# Side-chain changes in an antibody Fv directed at an Empedobacter cytoplasmic protein

An isoleucine on a loop, just beyond two closely spaced cysteines, marked the site on this target, a cytoplasmic protein from Empedobacter (the sequence may represent one domain). All structures and binding outcomes here came from computation, not experiment.

Target: MKYTIDFLKQAHRESIFNKSKILNTNGCACFCCEEIFSTAEIKEYFEEIEGKDETAVCPKCGIDSIIDDSFPINDPIFLTEMSKYWFE

Starting Fv: VH: DVQLQESGPSLVKPSQTLSLTCSVTGDSKPGGPRSWIRKFPGNRLEYMGFVTRTNIPVYNPSLKSRISITRDTSKNQYYLDLNSVTTEDTATYYCANYDFEYWGQGTLVTVSA VL: DIVLTQSPATLSVTPGNSVSLSCRASQSAEGFLHWYQQKSHESPRLLIKYAEYRESGIPSRFSGSGSGTDFTLSINSVETEDFGMYFCQQVMHRPSTFGGGTKLEIK

Predicted complex (target, then binder):
Amino acid sequence: MKYTIDFLKQAHRESIFNKSKILNTNGCACFCCEEIFSTAEIKEYFEEIEGKDETAVCPKCGIDSIIDDSFPINDPIFLTEMSKYWFE
Amino acid sequence: DVQLQESGPSLVKPSQTLSLTCSVTGDSKPGGPRSWIRKFPGNRLEYMGFVTRTNIPVYNPSLKSRISITRDTSKNQYYLDLNSVTTEDTATYYCANYDFEYWGQGTLVTVSA
Amino acid sequence: DIVLTQSPATLSVTPGNSVSLSCRASQSAEGFLHWYQQKSHESPRLLIKYAEYRESGIPSRFSGSGSGTDFTLSINSVETEDFGMYFCQQVMHRPSTFGGGTKLEIK
Repeated sequence: MKYTIDFLKQAHRESIFNKSKILNTNGCACFCCEEIFSTAEIKEYFEEIEGKDETAVCPKCGIDSIIDDSFPINDPIFLTEMSKYWFE
Repeated sequence: DVQLQESGPSLVKPSQTLSLTCSVTGDSKPGGPRSWIRKFPGNRLEYMGFVTRTNIPVYNPSLKSRISITRDTSKNQYYLDLNSVTTEDTATYYCANYDFEYWGQGTLVTVSA
Repeated sequence: DIVLTQSPATLSVTPGNSVSLSCRASQSAEGFLHWYQQKSHESPRLLIKYAEYRESGIPSRFSGSGSGTDFTLSINSVETEDFGMYFCQQVMHRPSTFGGGTKLEIK
């Protein structure tokens, strides 16, 4: 593995309550389907918890597994390691 | 307003395939992710897996050799196939949305010779 | 797999009294822990998400606390409709796992 499990967990924590962060970045990725998007392509946000920031939904697969480009989303190894650790 | 409903046979013989359907109605997102969970006698719950809108399945490793979760987007239906069942697969089977906010009523499947 | 141990297995209470239900994880689940209620002949009902956040429509007498390995569901002034099973679920590590449940029953 190129990335530590702690780093994969850190990235996972940033996949909820993230609308404000996503809107302040240019790109994001889904670690379920391993696709990269511009932030403008995010069509849906869910209110997971009343009074908390909303959570972005993947426009392709519909999973709440979007993380912003402060993570190495352009490294396909990162997305693959995230997907395998969280969904396999 | 969102409703999930499990359907399928209530009795399956050992070594056969258990096949269930989850039908979704109401204001839910079309083709959203769907989970399967089962509850054994004695109140033990087991997360079985889910399928995404783009038909990507994610399975509990303990079931991976026997389980298939698929979807039909045109019908807003999701399916569970569990192969080679034994009496240990007797359980109430639930479908639920990915974040577990909505559950079906559950369907009891008994595996008996 | 992460084992979630719930205690007590059965909790008898007179309506109006308060109770606390425990869920202990074999490894840290951080804050990725949900609580469910299941009454007889019903499906599970999500009560608390991420250890402490009450789901919409859940009465304020339900609250959750804890992080890491020790989690608590508290019910202030138990009502007769609250009797049933309570389960915790961790969503930190795959596969997601559930606790064995606590039965809340009338004293």

Residues are numbered sequentially along each chain, not by an antibody convention. That isoleucine, target Ile63, was initially surrounded by heavy Pro33, Phe50, Thr52 and Tyr98. The light chain covered the target's helical residues His12, Arg13 and Trp86 and the loops carrying Ile16 and Ile49. Each step was made on the template, the best design up to that point.

## Light phenylalanine 32 to leucine

The binder bearing this change was predicted to engage the target about as tightly as the template. Phe32 had rested against target His12 and Arg13, whereas leucine only grazed His12. The ring therefore seemed to contribute little. The template was kept.

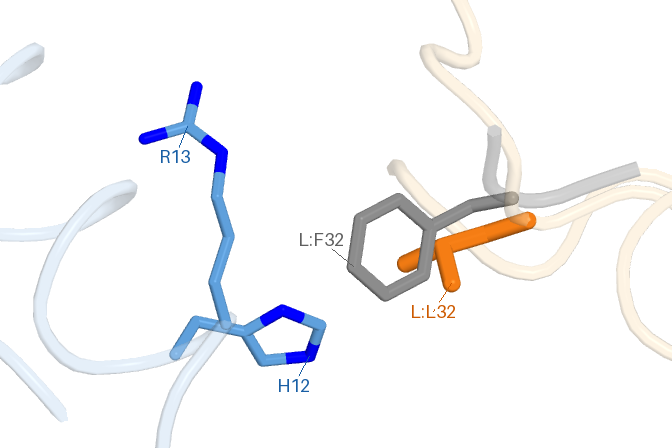
Light phenylalanine 32 to leucine beside target His12 and Arg13, with the old side chain gray, the new one orange and target residues blue. Dashes in these pictures mark polar contacts in a single prediction; the text goes by what most predictions agree on, which may be fewer bonds.

## Heavy isoleucine 56 to valine, light phenylalanine 32 to glycine, light tyrosine 50 to glutamine

These changes greatly weakened the predicted association and were discarded. The variant could not be placed reliably. Heavy Ile56 had made no lasting contact, but light Phe32 and Tyr50 had covered target His12, Arg13, Ile16 and Phe17. Removing both rings may have stripped away too much packing surface.

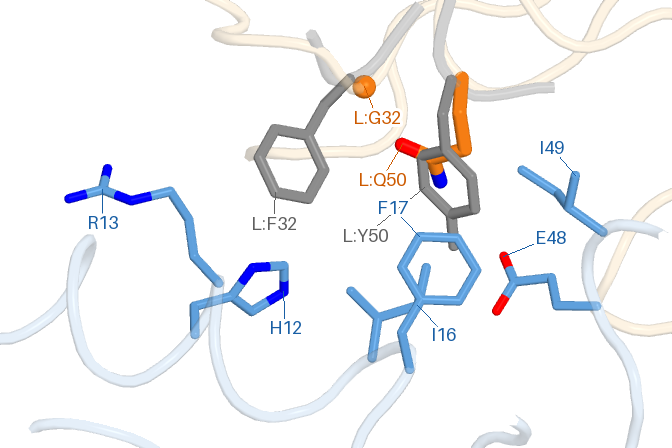
Light tyrosine 50 to glutamine and phenylalanine 32 to glycine, with target His12, Arg13, Ile16, Phe17, Glu48 and Ile49.

## Heavy proline 33 to alanine

Binding of this variant was expected to be on par with the template's. Proline had packed on target Gly62 and Ile63, which alanine only brushed. The proline ring was apparently dispensable, but the change was not adopted.

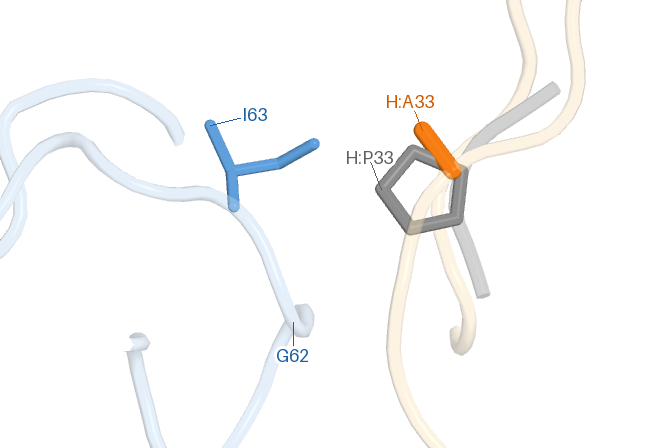
Heavy proline 33 to alanine beside target Gly62 and Ile63.

## Heavy proline 33 to lysine, light tyrosine 50 to glycine, light tyrosine 53 to aspartate

The modelled interaction lost much of its strength, and the template stood. No dependable binding mode emerged. Lysine brought a long, charged chain to a position facing target Ile63, while the light changes removed rings from target Ile16, Phe17, Ile49 and Lys52. Either could have been costly.

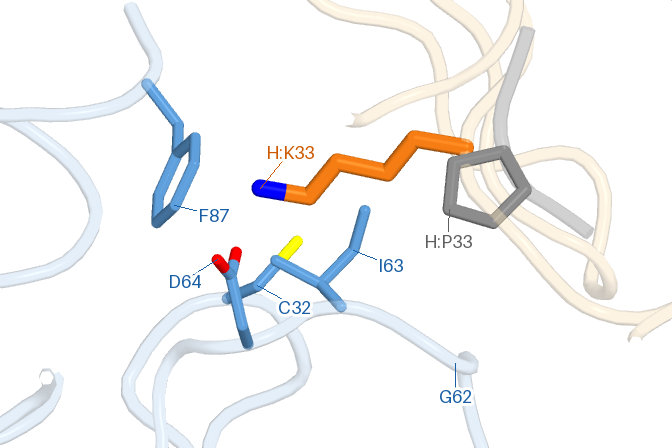
Heavy proline 33 to lysine, laid onto the earlier design's pose, with target Cys32, Gly62, Ile63, Asp64 and Phe87.

## Heavy proline 33 to threonine, light tyrosine 50 to tryptophan, light arginine 94 to serine

The predicted hold on the target became far looser, and the changes were dropped. The variant's position was uncertain. Light Arg94 had lain along target Trp86, Phe87 and Glu88, hydrogen-bonding to the Glu88 backbone, a reach that serine lacks. Keeping a ring at light 50 did not preserve this combination.

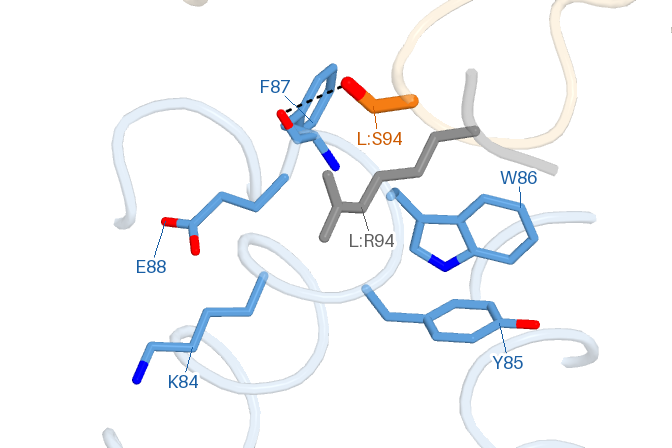
Light arginine 94 to serine, with target Lys84 through Glu88.

## Heavy arginine 53 to asparagine, heavy isoleucine 56 to tryptophan, light tyrosine 50 to asparagine

This binder was predicted to engage the target far less tightly and was set aside. It found no convincing orientation. Heavy Arg53 had hydrogen-bonded to the backbone of target Pro59 and Cys61 and packed on Cys61 and Gly62. Shortening it, adding bulk nearby and removing the light Tyr50 ring were all plausible causes.

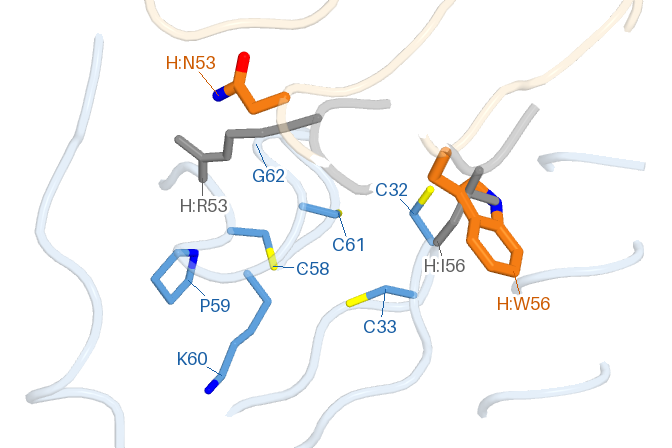
Heavy arginine 53 to asparagine and isoleucine 56 to tryptophan, with target Cys32, Cys33 and Cys58 through Gly62.

## Heavy tyrosine 98 to alanine

Relative to the template, this change weakened the predicted association. Tyrosine had packed on target Ile63, while alanine made no persistent contact, suggesting that covering this hydrophobic residue required a large side chain here. Tyr98 was retained.

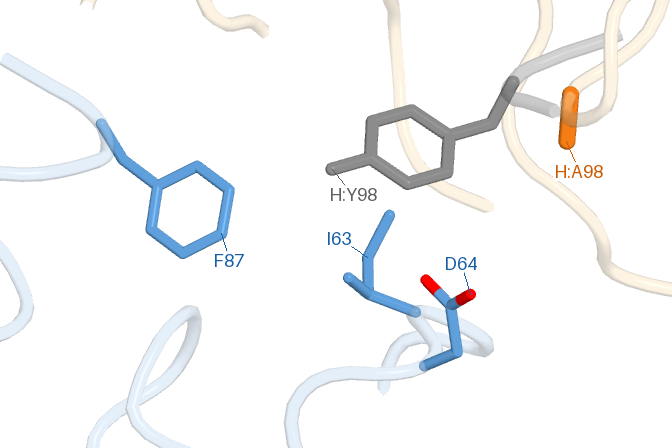
Heavy tyrosine 98 to alanine, with target Ile63, Asp64 and Phe87.

## Heavy phenylalanine 50 to histidine, heavy isoleucine 56 to glutamine, light phenylalanine 32 to tryptophan

Binding was expected to be far weaker than the template's, and none of the changes was kept. The complex was too uncertain to assign contacts. Heavy Phe50 had bridged target Ile63 and Phe87, a nonpolar pair probably less suited to histidine, although the other two changes could also have contributed.

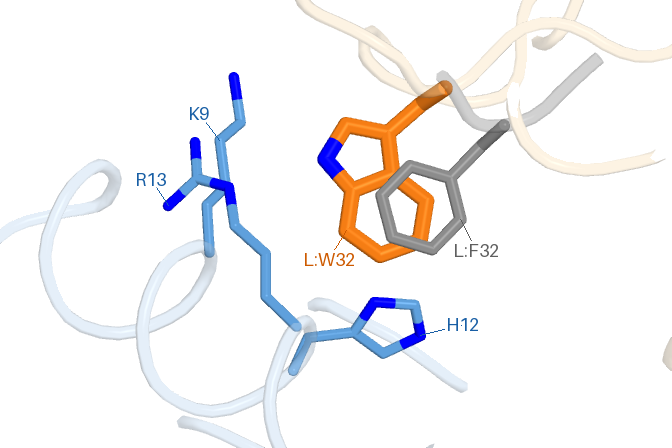
Light phenylalanine 32 to tryptophan, with target Lys9, His12 and Arg13.

## Light glutamate 30 to arginine, phenylalanine 32 to tryptophan and arginine 94 to serine

The computed interaction lost considerable strength, leaving the template in place. No reliable arrangement was obtained. Light Glu30 had formed a salt bridge with target Arg13, so arginine would have replaced attraction with repulsion. The other two changes had each appeared in an earlier, much weaker prediction, and the blame could not be divided.

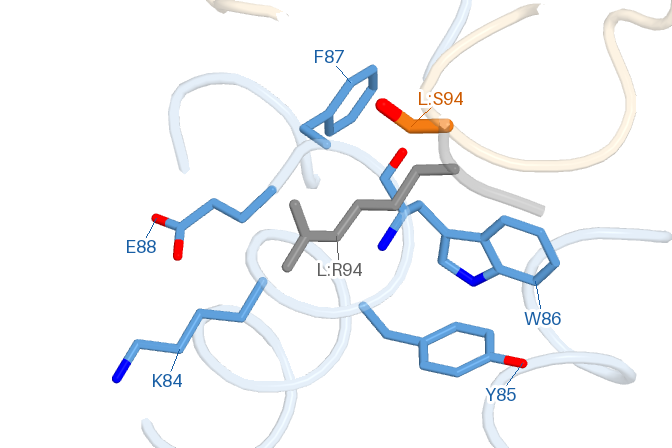
Light arginine 94 to serine, with target Lys84, Tyr85, Trp86, Phe87 and Glu88.

## Heavy tyrosine 98 to phenylalanine, light tyrosine 53 to glutamine, light valine 91 to arginine

The predicted hold was much looser, and the variant was rejected. Its placement remained unresolved. Phenylalanine preserved a ring at heavy 98, but glutamine removed the one lying on target Ile49 and Lys52. Light Val91 had only skimmed target His12, and arginine may have been too large there.

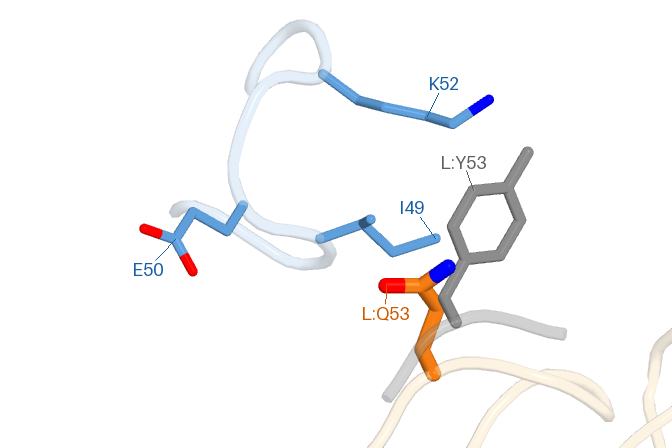
Light tyrosine 53 to glutamine, with target Ile49, Glu50 and Lys52.

## Light methionine 92 to tyrosine

The binder bearing this change was predicted to engage the target far more tightly and became the template. Methionine had packed on target Lys9 and Trp86, whereas tyrosine packed on His12 and Trp86. A flat, rigid ring probably fitted these two aromatic residues better than a flexible chain did.

Elsewhere, light Lys49 and His93 gained hydrogen bonds to the backbone of target Glu48 and Tyr85, respectively. Light Tyr50 reached target Ile49, and light Phe32 left target Arg13.

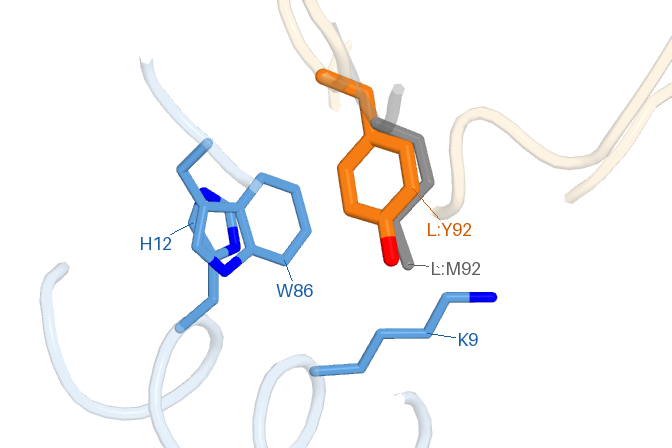
Light methionine 92 to tyrosine, with target Lys9, His12 and Trp86.

## Heavy proline 33 to valine, heavy aspartate 99 to glutamine, light alanine 29 to valine

These changes strengthened the predicted association, and all were carried forward. Heavy Val33 packed on target Ile63 as proline had, and light 29 stayed out of steady contact. Heavy Gln99 reached target Phe46, which aspartate had not, and also removed a negative charge near target Glu48 and Asp64.

Heavy Thr54, heavy Ile56 and light Tyr50 picked up contacts with target Cys61, Cys33 and Phe17, respectively. No change could be credited alone.

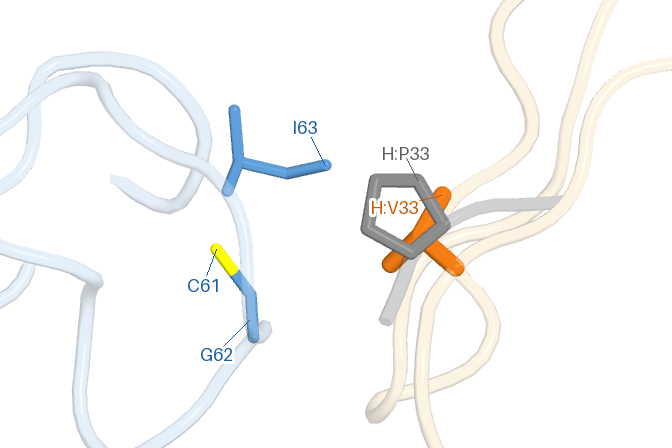
Heavy proline 33 to valine, with target Cys61, Gly62 and Ile63.

## Heavy tyrosine 98 to tryptophan

Binding was expected to match the template's, which was kept. Tyrosine had packed on target Ile63 and Asp64; tryptophan covered Ile63 and hydrogen-bonded to Asp64. Together with the alanine result, this suggested that a large side chain mattered but extra bulk added little.

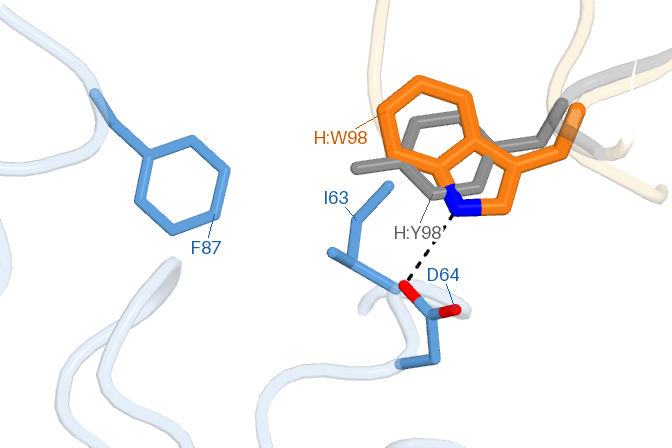
Heavy tyrosine 98 to tryptophan, with target Ile63, Asp64 and Phe87.

## Heavy threonine 54 to isoleucine, glutamine 99 to lysine and glutamate 101 to serine

The modelled interaction gained strength, making this variant the template. Lys99 kept the packing on target Phe46 and added salt bridges to target Glu48 and Asp64, while light Lys49 lost its bridge to Glu48. Ser101 gave up glutamate's contact with Phe46, and Ile54 packed on target Lys60 and Cys61 as threonine had.

Adding a positive charge and removing a negative one plausibly suited this acidic patch, although the changes were not tested separately.

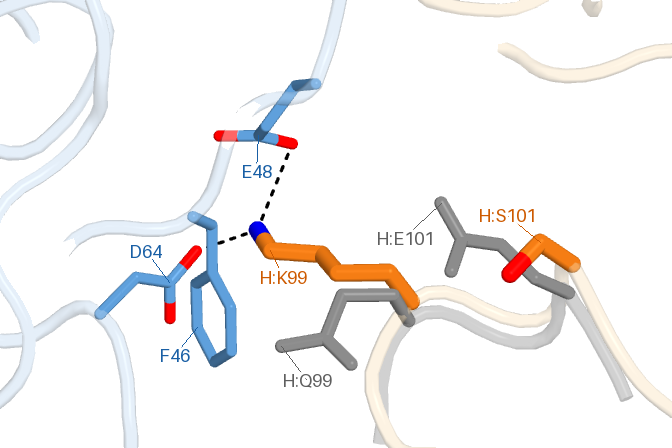
Heavy glutamine 99 to lysine and glutamate 101 to serine, with target Phe46, Glu48 and Asp64.

## Heavy valine 33 to isoleucine, threonine 52 to phenylalanine and isoleucine 54 to glutamate

The predicted hold loosened greatly, and the changes were discarded. Ile33 kept target Ile63 but lost Gly62, and Phe52 met target Cys32 and Ile63 in place of Cys61. Glu54 lost the packing on target Lys60 and Cys61 and formed no lasting salt bridge with that lysine.

Heavy Arg53 also lost its backbone hydrogen bond to target Cys61, and heavy Lys29 took over its salt bridge to target Glu44. The added bulk or charge may have displaced CDR-H2 from the cysteine loop.

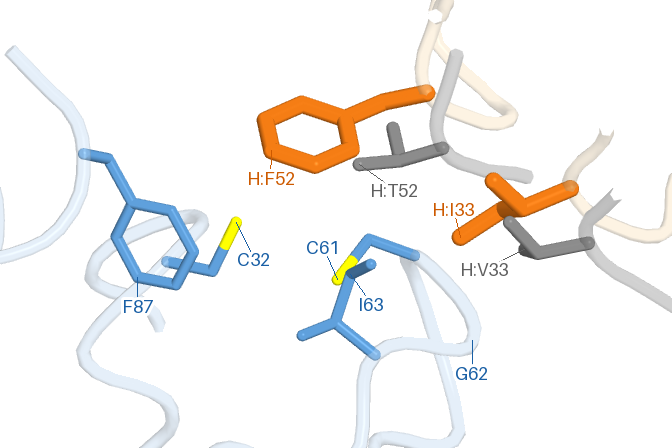
Heavy valine 33 to isoleucine and threonine 52 to phenylalanine, with target Cys32, Cys61, Gly62, Ile63 and Phe87.

## The resulting design

The best design carried light Val29 and Tyr92 with heavy Val33, Ile54, Lys99 and Ser101. It was predicted to bind far more strongly than the starting Fv, with a confidently modelled interface.

Final Fv: VH: DVQLQESGPSLVKPSQTLSLTCSVTGDSKPGGVRSWIRKFPGNRLEYMGFVTRINIPVYNPSLKSRISITRDTSKNQYYLDLNSVTTEDTATYYCANYKFSYWGQGTLVTVSA VL: DIVLTQSPATLSVTPGNSVSLSCRASQSVEGFLHWYQQKSHESPRLLIKYAEYRESGIPSRFSGSGSGTDFTLSINSVETEDFGMYFCQQVYHRPSTFGGGTKLEIK

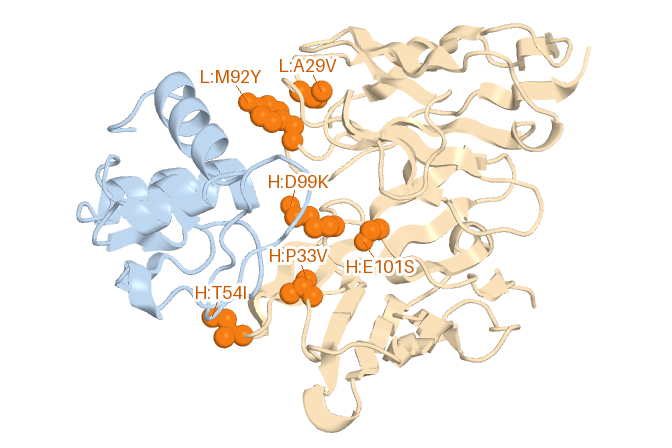
The whole final complex, with the target pale blue, the binder pale orange and side chains differing from the start as orange spheres.

## What the predictions favored

The clearest preferences, each isolated by a single change, were tyrosine at light 92 against target His12 and Trp86, and a large aromatic residue at heavy 98 over target Ile63. Light 32 tolerated leucine, and heavy 33 accommodated proline, alanine or valine.

Combined changes favored lysine at heavy 99 beside target Glu48 and Asp64, without acidic residues at heavy 99 or 101. They also favored compact, uncharged residues at heavy 52 and 54, with heavy Arg53 bonded to the target Cys61 backbone.

The predictions argued against shrinking heavy 98 to alanine and, less directly, against crowding the cysteine loop or reversing the charge facing target Arg13. Every variant that replaced light Tyr50, Tyr53 or Arg94, or heavy Phe50, was predicted to bind far more weakly. None of these was changed alone, so retaining them was the cautious choice.